Tuning a minibinder against a Breoghania DUF6916 domain-containing protein

The surface this binder covered on the Breoghania DUF6916 domain-containing protein was a set of largely hydrophobic strands, bordered by charged loops and the target's C-terminus. All structures and binding outcomes here were computational estimates, and none was measured.

Target sequence: MTDLATLEVSTFTPLIGETFRVRTADREIELVLHEASALGKAVRQGGAFSLVFRGDDGLEIAQQLCPVHHRAIGEISLFLVPIGPLGEGMGFEAVFT

Starting binder, 65 residues: NKRRPLTPKELEEWFERYKPGMMGALFQSLEQQGIPPTPESIQEHADNLAEHIEEMRQRKIAANQ

Structure prediction before any mutation:
Amino acid sequence: MTDLATLEVSTFTPLIGETFRVRTADREIELVLHEASALGKAVRQGGAFSLVFRGDDGLEIAQQLCPVHHRAIGEISLFLVPIGPLGEGMGFEAVFT
Amino acid sequence: NKRRPLTPKELEEWFERYKPGMMGALFQSLEQQGIPPTPESIQEHADNLAEHIEEMRQRKIAANQ
């Protein structure tokens, strides 16, 4: 089990552009990591940061906790919040505070 | 070019959804870390999230031009 408390933005910056498998309530989808950004002040051990993923245009998913998989990190649960269109697709954000 | 700008009403509706969504993410983050949601823990995590929320709002407005 990956320890969520120790994840850092640097865990994800090498994975920008890579595809993550995401299980939603209805189906499994693929999202591409578009952005990983450190946030300012942090109280969590690994620092605060935001991940922005991009999925196919028109993808509509309610905010929800999803198992997310990538070979480099295994499976972790991310609360994905839809943030609307992003470039040619749809954006979804997870934050670590 | 291929995507029309949002109207002012649509931008406000987007922000009305985004902000509570980020608060949900805050509570989920506390739960995953095993931190009880007290006024103190919520405030400690909310300060840097508030700056992020405003930055994302401004990015959305800029992208809409």
């Amino acid at each position: 089990m990956t320890d969520l408390a120790t994840l850092e933005v640097s865990t994800f910056t090498p994975l920008i552009g890579e595809t993550f498998r995401v299980r939603t309530a209805d189906r499994e989808i693929e999202l591409v990591l578009h952005e990983a950004s450190a946030l300012g002040k942090a109280v969590r051990q690994g620092g605060a940061f935001s991940l922005v993923f991009r999925g196919d245009d028109g993808l509509e998913i309610a905010q929800q906790l999803c198992p997310v998989h990538h070979r480099a990190i295994g499976e972790i649960s991310l609360f994905l919040v839809p943030i609307g269109p992003l470039g040619e697709g749809m954006g979804f954000e997870a934050v670590f505070t | 070019n291929k995507r029309r700008p949002l109207t002012p009403k649509e931008l406000e509706e987007w922000f009305e959804r985004y902000k509570p969504g980020m608060m949900g993410a805050l509570f989920q983050s506390l739960e995953q870390q095993g931190i009880p949601p007290t006024p103190e823990s919520i405030q400690e995590h909310a300060d840097n999230l508030a700056e992020h929320i405003e930055e994302m709002r401004q990015r959305k407005i800029a992208a809409n031009q």

The binder met that surface with two helices and an N-terminal loop. Each round was built on and compared with the baseline, meaning the best design so far.

1. The R3->F variant was predicted to bind less strongly. Arginine had formed a salt bridge with target D57, touched P85 and hydrogen-bonded to the G87 backbone. Phenylalanine lay against target I83 and L86 instead, apparently a poor exchange for those polar anchors.

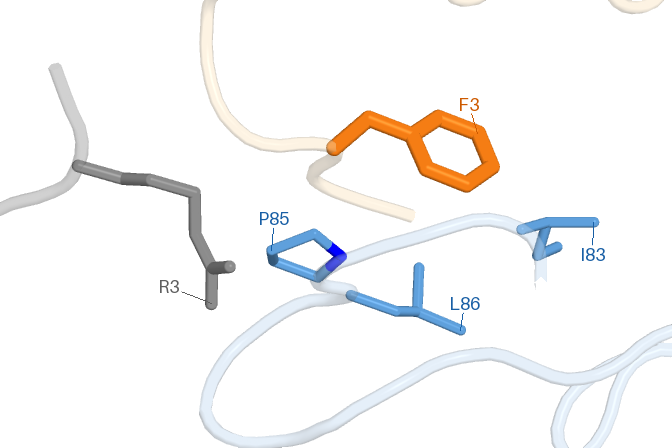
R3->F near target I83, P85 and L86, with the old binder laid onto the new pose (old side chain gray, new orange, target residues blue). In every panel, a dashed line is a polar contact in that particular model; a bond that most other predictions lack is treated as absent in the text.

2. The predicted binding call for Q33->F was a loss. This helix 1 glutamine had only grazed target R44 and T97. The ring reached target L4, but binder S29 and H45 lost their hydrogen bonds to the target's T97 backbone, which may have outweighed the added packing.

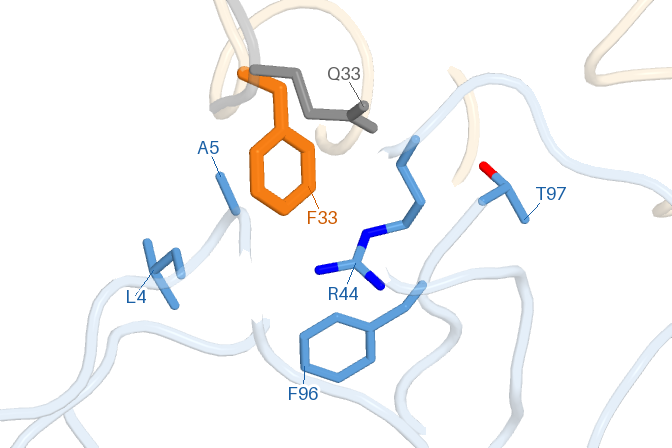
Q33->F with target L4, A5, R44, F96 and T97.

3. Carrying L26->E and H52->K, the binder was predicted to be severely impaired relative to the baseline. Binder L26 had skimmed target T97, while H52 in helix 2 rested against target L39 and E93 and hydrogen-bonded to the latter. The variant could not be placed reliably, and neither new charge could be blamed alone.

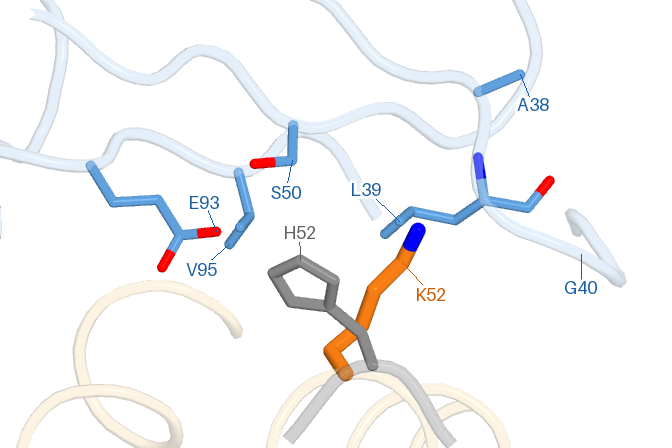
H52->K, laid onto the earlier design's pose, with target A38, L39, G40, S50, E93 and V95.

4. With H52->W and M56->Y, modelled engagement with the target faded sharply. These mutations replaced the histidine bonded to target E93 and a methionine lightly touching target I83 and E93. No dependable arrangement emerged, perhaps because the larger rings together crowded helix 2.

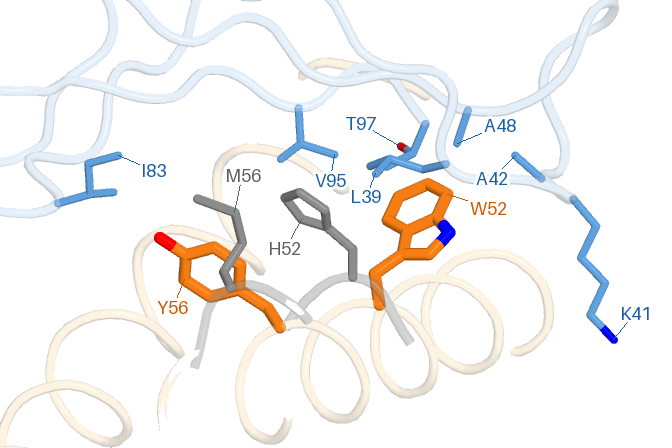
H52->W and M56->Y with target L39, K41, A42, A48, I83, V95 and T97.

5. The Q28->V variant was predicted to bind more strongly, and became the baseline. Both side chains leaned from helix 1 onto target F79, but nonpolar valine plausibly suited that ring better. Binder S29 also traded a hydrogen bond for packing against target T97, and binder Q33 settled against target R44.

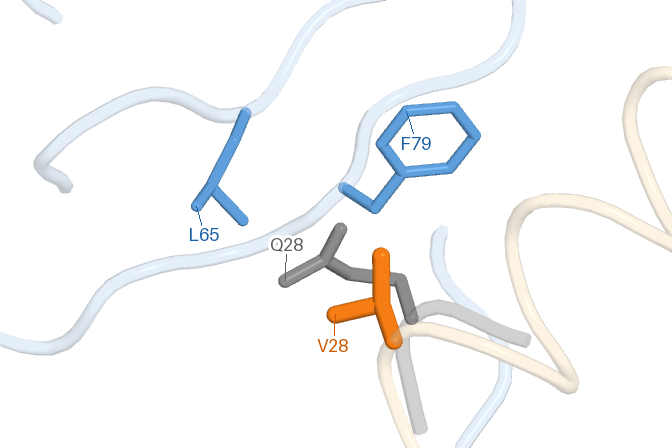
Q28->V with target L65 and F79.

6. The computed binding call for N48->I with E51->P was a gain, and both were kept. Asparagine had touched target L39 and G40 and hydrogen-bonded to T97 and the K41 backbone; isoleucine sat against target A42. Binder A25 gained contact with target F79, and binder S29 and H45 gained hydrogen bonds to target T97. Position 51 had no steady contact either way, but proline can bend a helix, so the credit could not be divided.

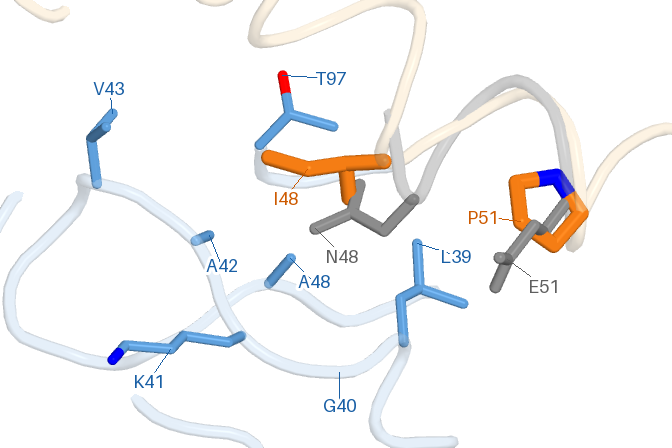
N48->I and E51->P with target L39, G40, K41, A42, V43, A48 and T97.

7. Carrying M22->K, the binder was greatly impaired in modelled binding. Methionine had extended from helix 1 across target V81, E93 and V95, whereas the lysine variant had no trustworthy placement. Burying a charge against those valines was presumably too costly, even beside a glutamate.

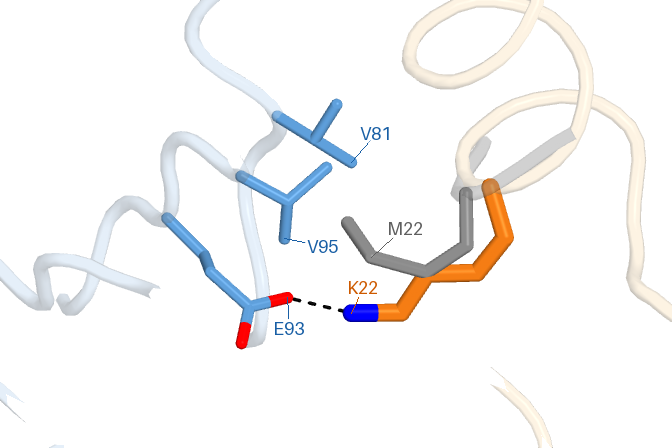
M22->K with target V81, E93 and V95.

8. The S29->N variant's engagement was expected to intensify, making it the new baseline. Serine had hydrogen-bonded only to target T97. Asparagine bonded to the target backbone at V95 and T97 and nestled against F96 and T97, suggesting that its longer amide matched the strand's end better. Binder I48 also reached target T97.

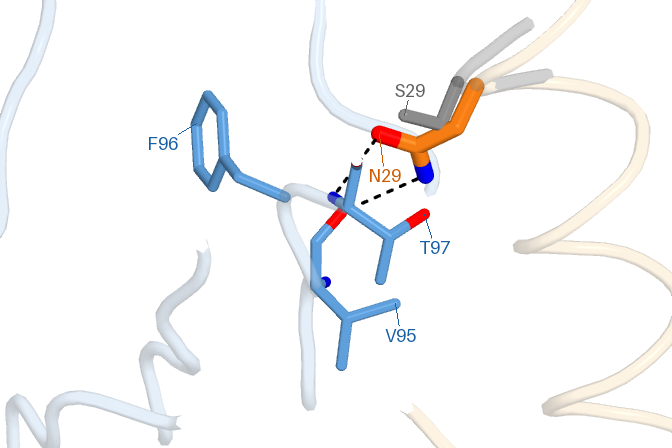
S29->N with target V95, F96 and T97.

9. The A25->M variant was predicted to bind about as strongly, so alanine stayed. Methionine extended this helix 1 contact from target F79 to V81, A94 and V95. Binder M22 lost contact with target E93, however, and binder H45 lost its bond to the target's T97 backbone, possibly cancelling the benefit.

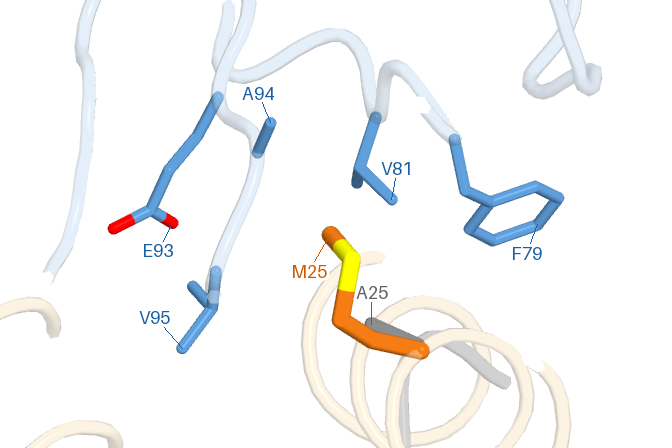
A25->M with target F79, V81, E93, A94 and V95.

10. For Q33->V, the predicted call was a loss. Glutamine's glancing contacts with target R44 and T97 gave way to valine against target A5. Binder N29 stopped packing against target F96 and T97, so a hydrophobic residue here again seemed to disturb the hold on the C-terminus.

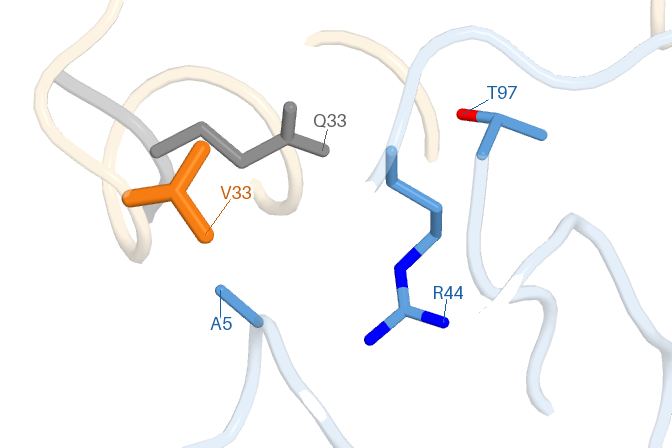
Q33->V with target A5, R44 and T97.

11. Carrying N29->S and I48->Q, the binder was expected to bind less well than the baseline. Serine gave up the target V95 backbone bond and the F96 and T97 packing. Glutamine touched target A42 and A48 and bonded to the V43 backbone, but left T97, where binder H45 also lost contacts. Round 8 suggested the serine contributed; glutamine's share remained unknown.

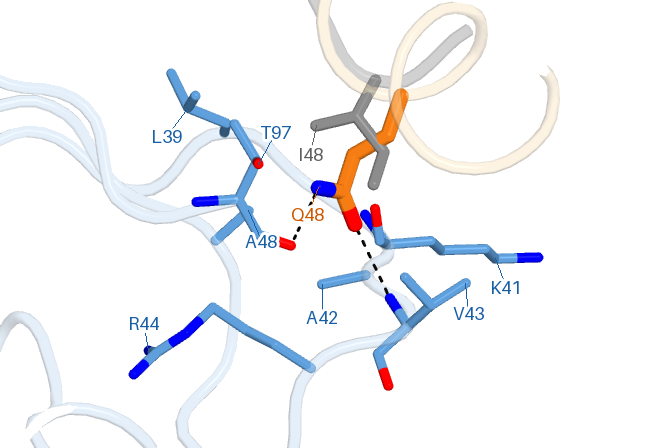
I48->Q with target L39, K41, A42, V43, R44, A48 and T97.

12. The E44->Q variant's modelled engagement remained steady, and it was not adopted. Glutamate in helix 2 had rested on target V43, which glutamine merely brushed, and binder H45 lost its bond to the target's T97 backbone. With no salt bridge to the target at stake, the charge seemed dispensable.

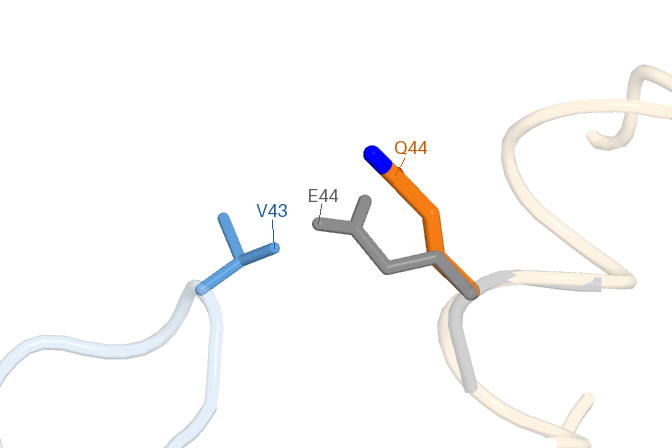
E44->Q with target V43.

13. The H45->Y variant was expected to bind less strongly. This helix 2 histidine had both touched and hydrogen-bonded to target T97. Tyrosine kept only the packing, and binder I48 lost its T97 contact, suggesting the larger ring fitted the terminus poorly.

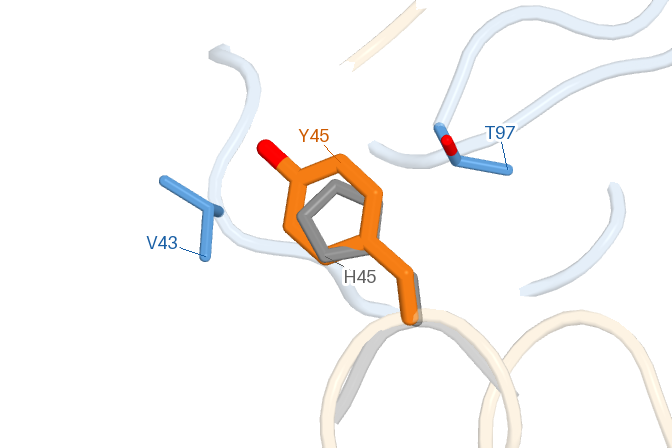
H45->Y with target V43 and T97.

14. The modelled binding call for A46->L was no change, so the baseline stood. Neither side chain at this helix 2 position contacted the target consistently. Binder I48 slipped off target T97 without evident cost.

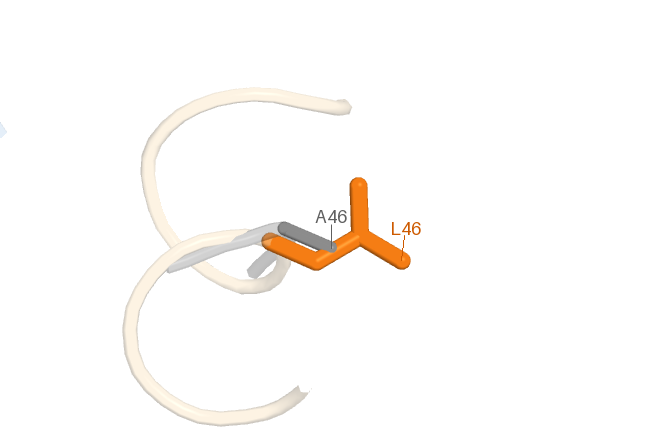
A46->L, with no target residue close enough to draw.

15. Carrying P20->A, the binder was improved in predicted binding and became the baseline. Proline had made no lasting contact, and alanine only grazed target Q63, while binder H52 gained packing against target E93. Those contacts explained little; restoring a backbone NH may have steadied helix 1.

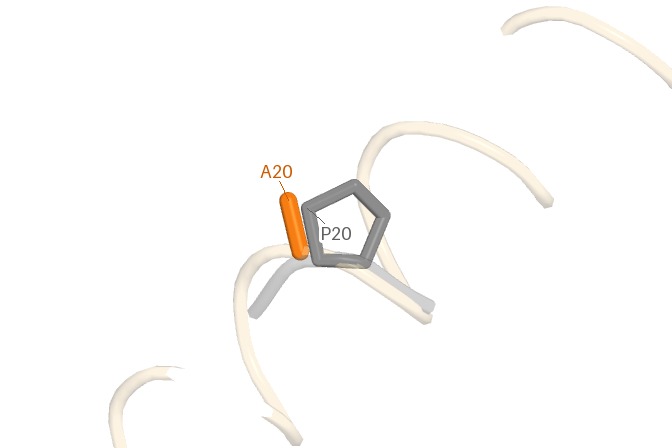
P20->A, with no target residue close enough to draw.

16. The K2->R variant's computed engagement held steady, and lysine stayed. In the binder's N-terminal loop, lysine had lain against target E88 and formed a salt bridge with it. Arginine made no stable contact, hinting that this pairing was worth little.

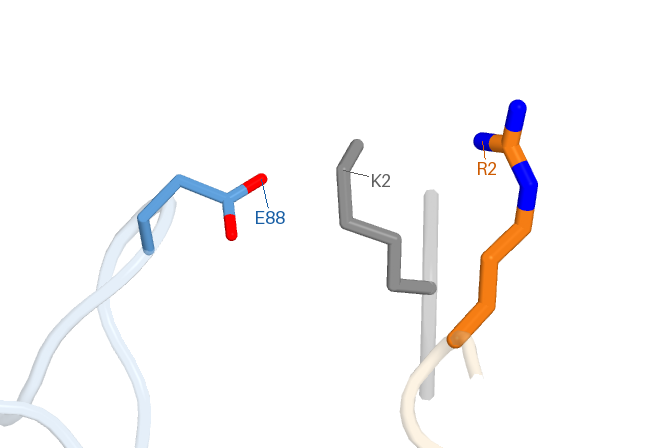
K2->R with target E88.

17. The N29->Y variant was predicted to bind less strongly. Tyrosine still lay against target F96 and T97 and added a hydrogen bond to R44, but lost the backbone bonds to V95 and T97. Those bonds appeared central to asparagine's value.

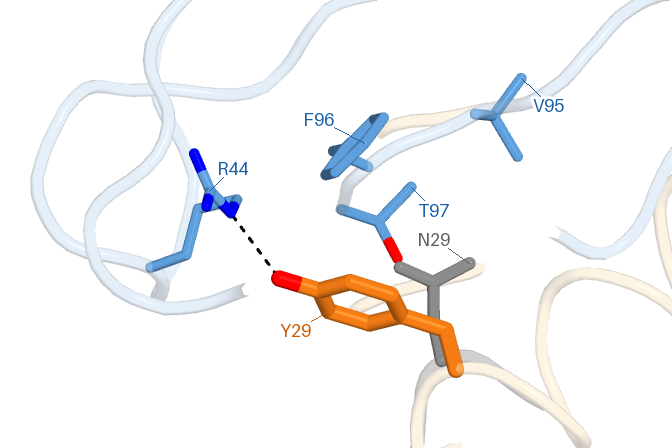
N29->Y with target R44, V95, F96 and T97.

18. The computed call for K2->N was no change, and it was not kept. Asparagine had no persistent target contact, so losing both the charge and the bridge to target E88 seemed to cost little.

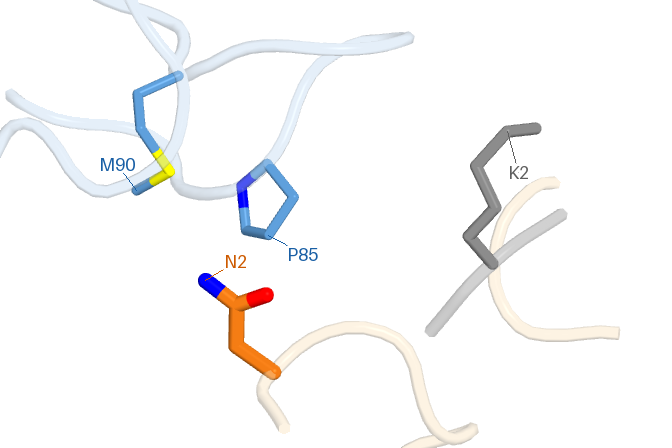
K2->N near target P85 and M90, with the old binder laid onto the new pose.

The best design came from round 15 and carried P20->A, Q28->V, S29->N, N48->I and E51->P. It was predicted to bind far better than the start, with a confidently modelled interface.

Final binder: NKRRPLTPKELEEWFERYKAGMMGALFVNLEQQGIPPTPESIQEHADILAPHIEEMRQRKIAANQ

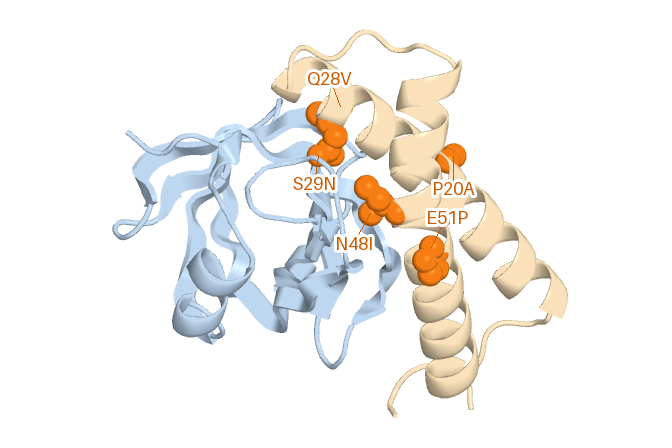
The whole final complex, with the target pale blue, the binder pale orange and side chains that differ from the start as orange spheres.

Overall, the predictions favored nonpolar side chains over the target's strands: binder M22 on target V81 and V95, binder A25 and V28 on target F79, and binder L49 on target V95 and T97. At the target's C-terminus they favored moderately sized hydrogen-bonding residues, binder N29 and H45. Alanine was preferred to proline at binder position 20, while I48 and P51 were supported as a pair. Polar links completed the modelled interface, from binder R3 to target D57, binder Y18 and H52 to target E93, and binder R59 to target E35, although Y18 and R59 were never varied.

On the binder, the predictions argued against lysine at 22, phenylalanine at 3, tyrosine at 29 or 45, hydrophobic replacements at 33, and both double mutations that removed H52. Positions 2, 25, 44 and 46 tolerated what was tried, with no predicted gain.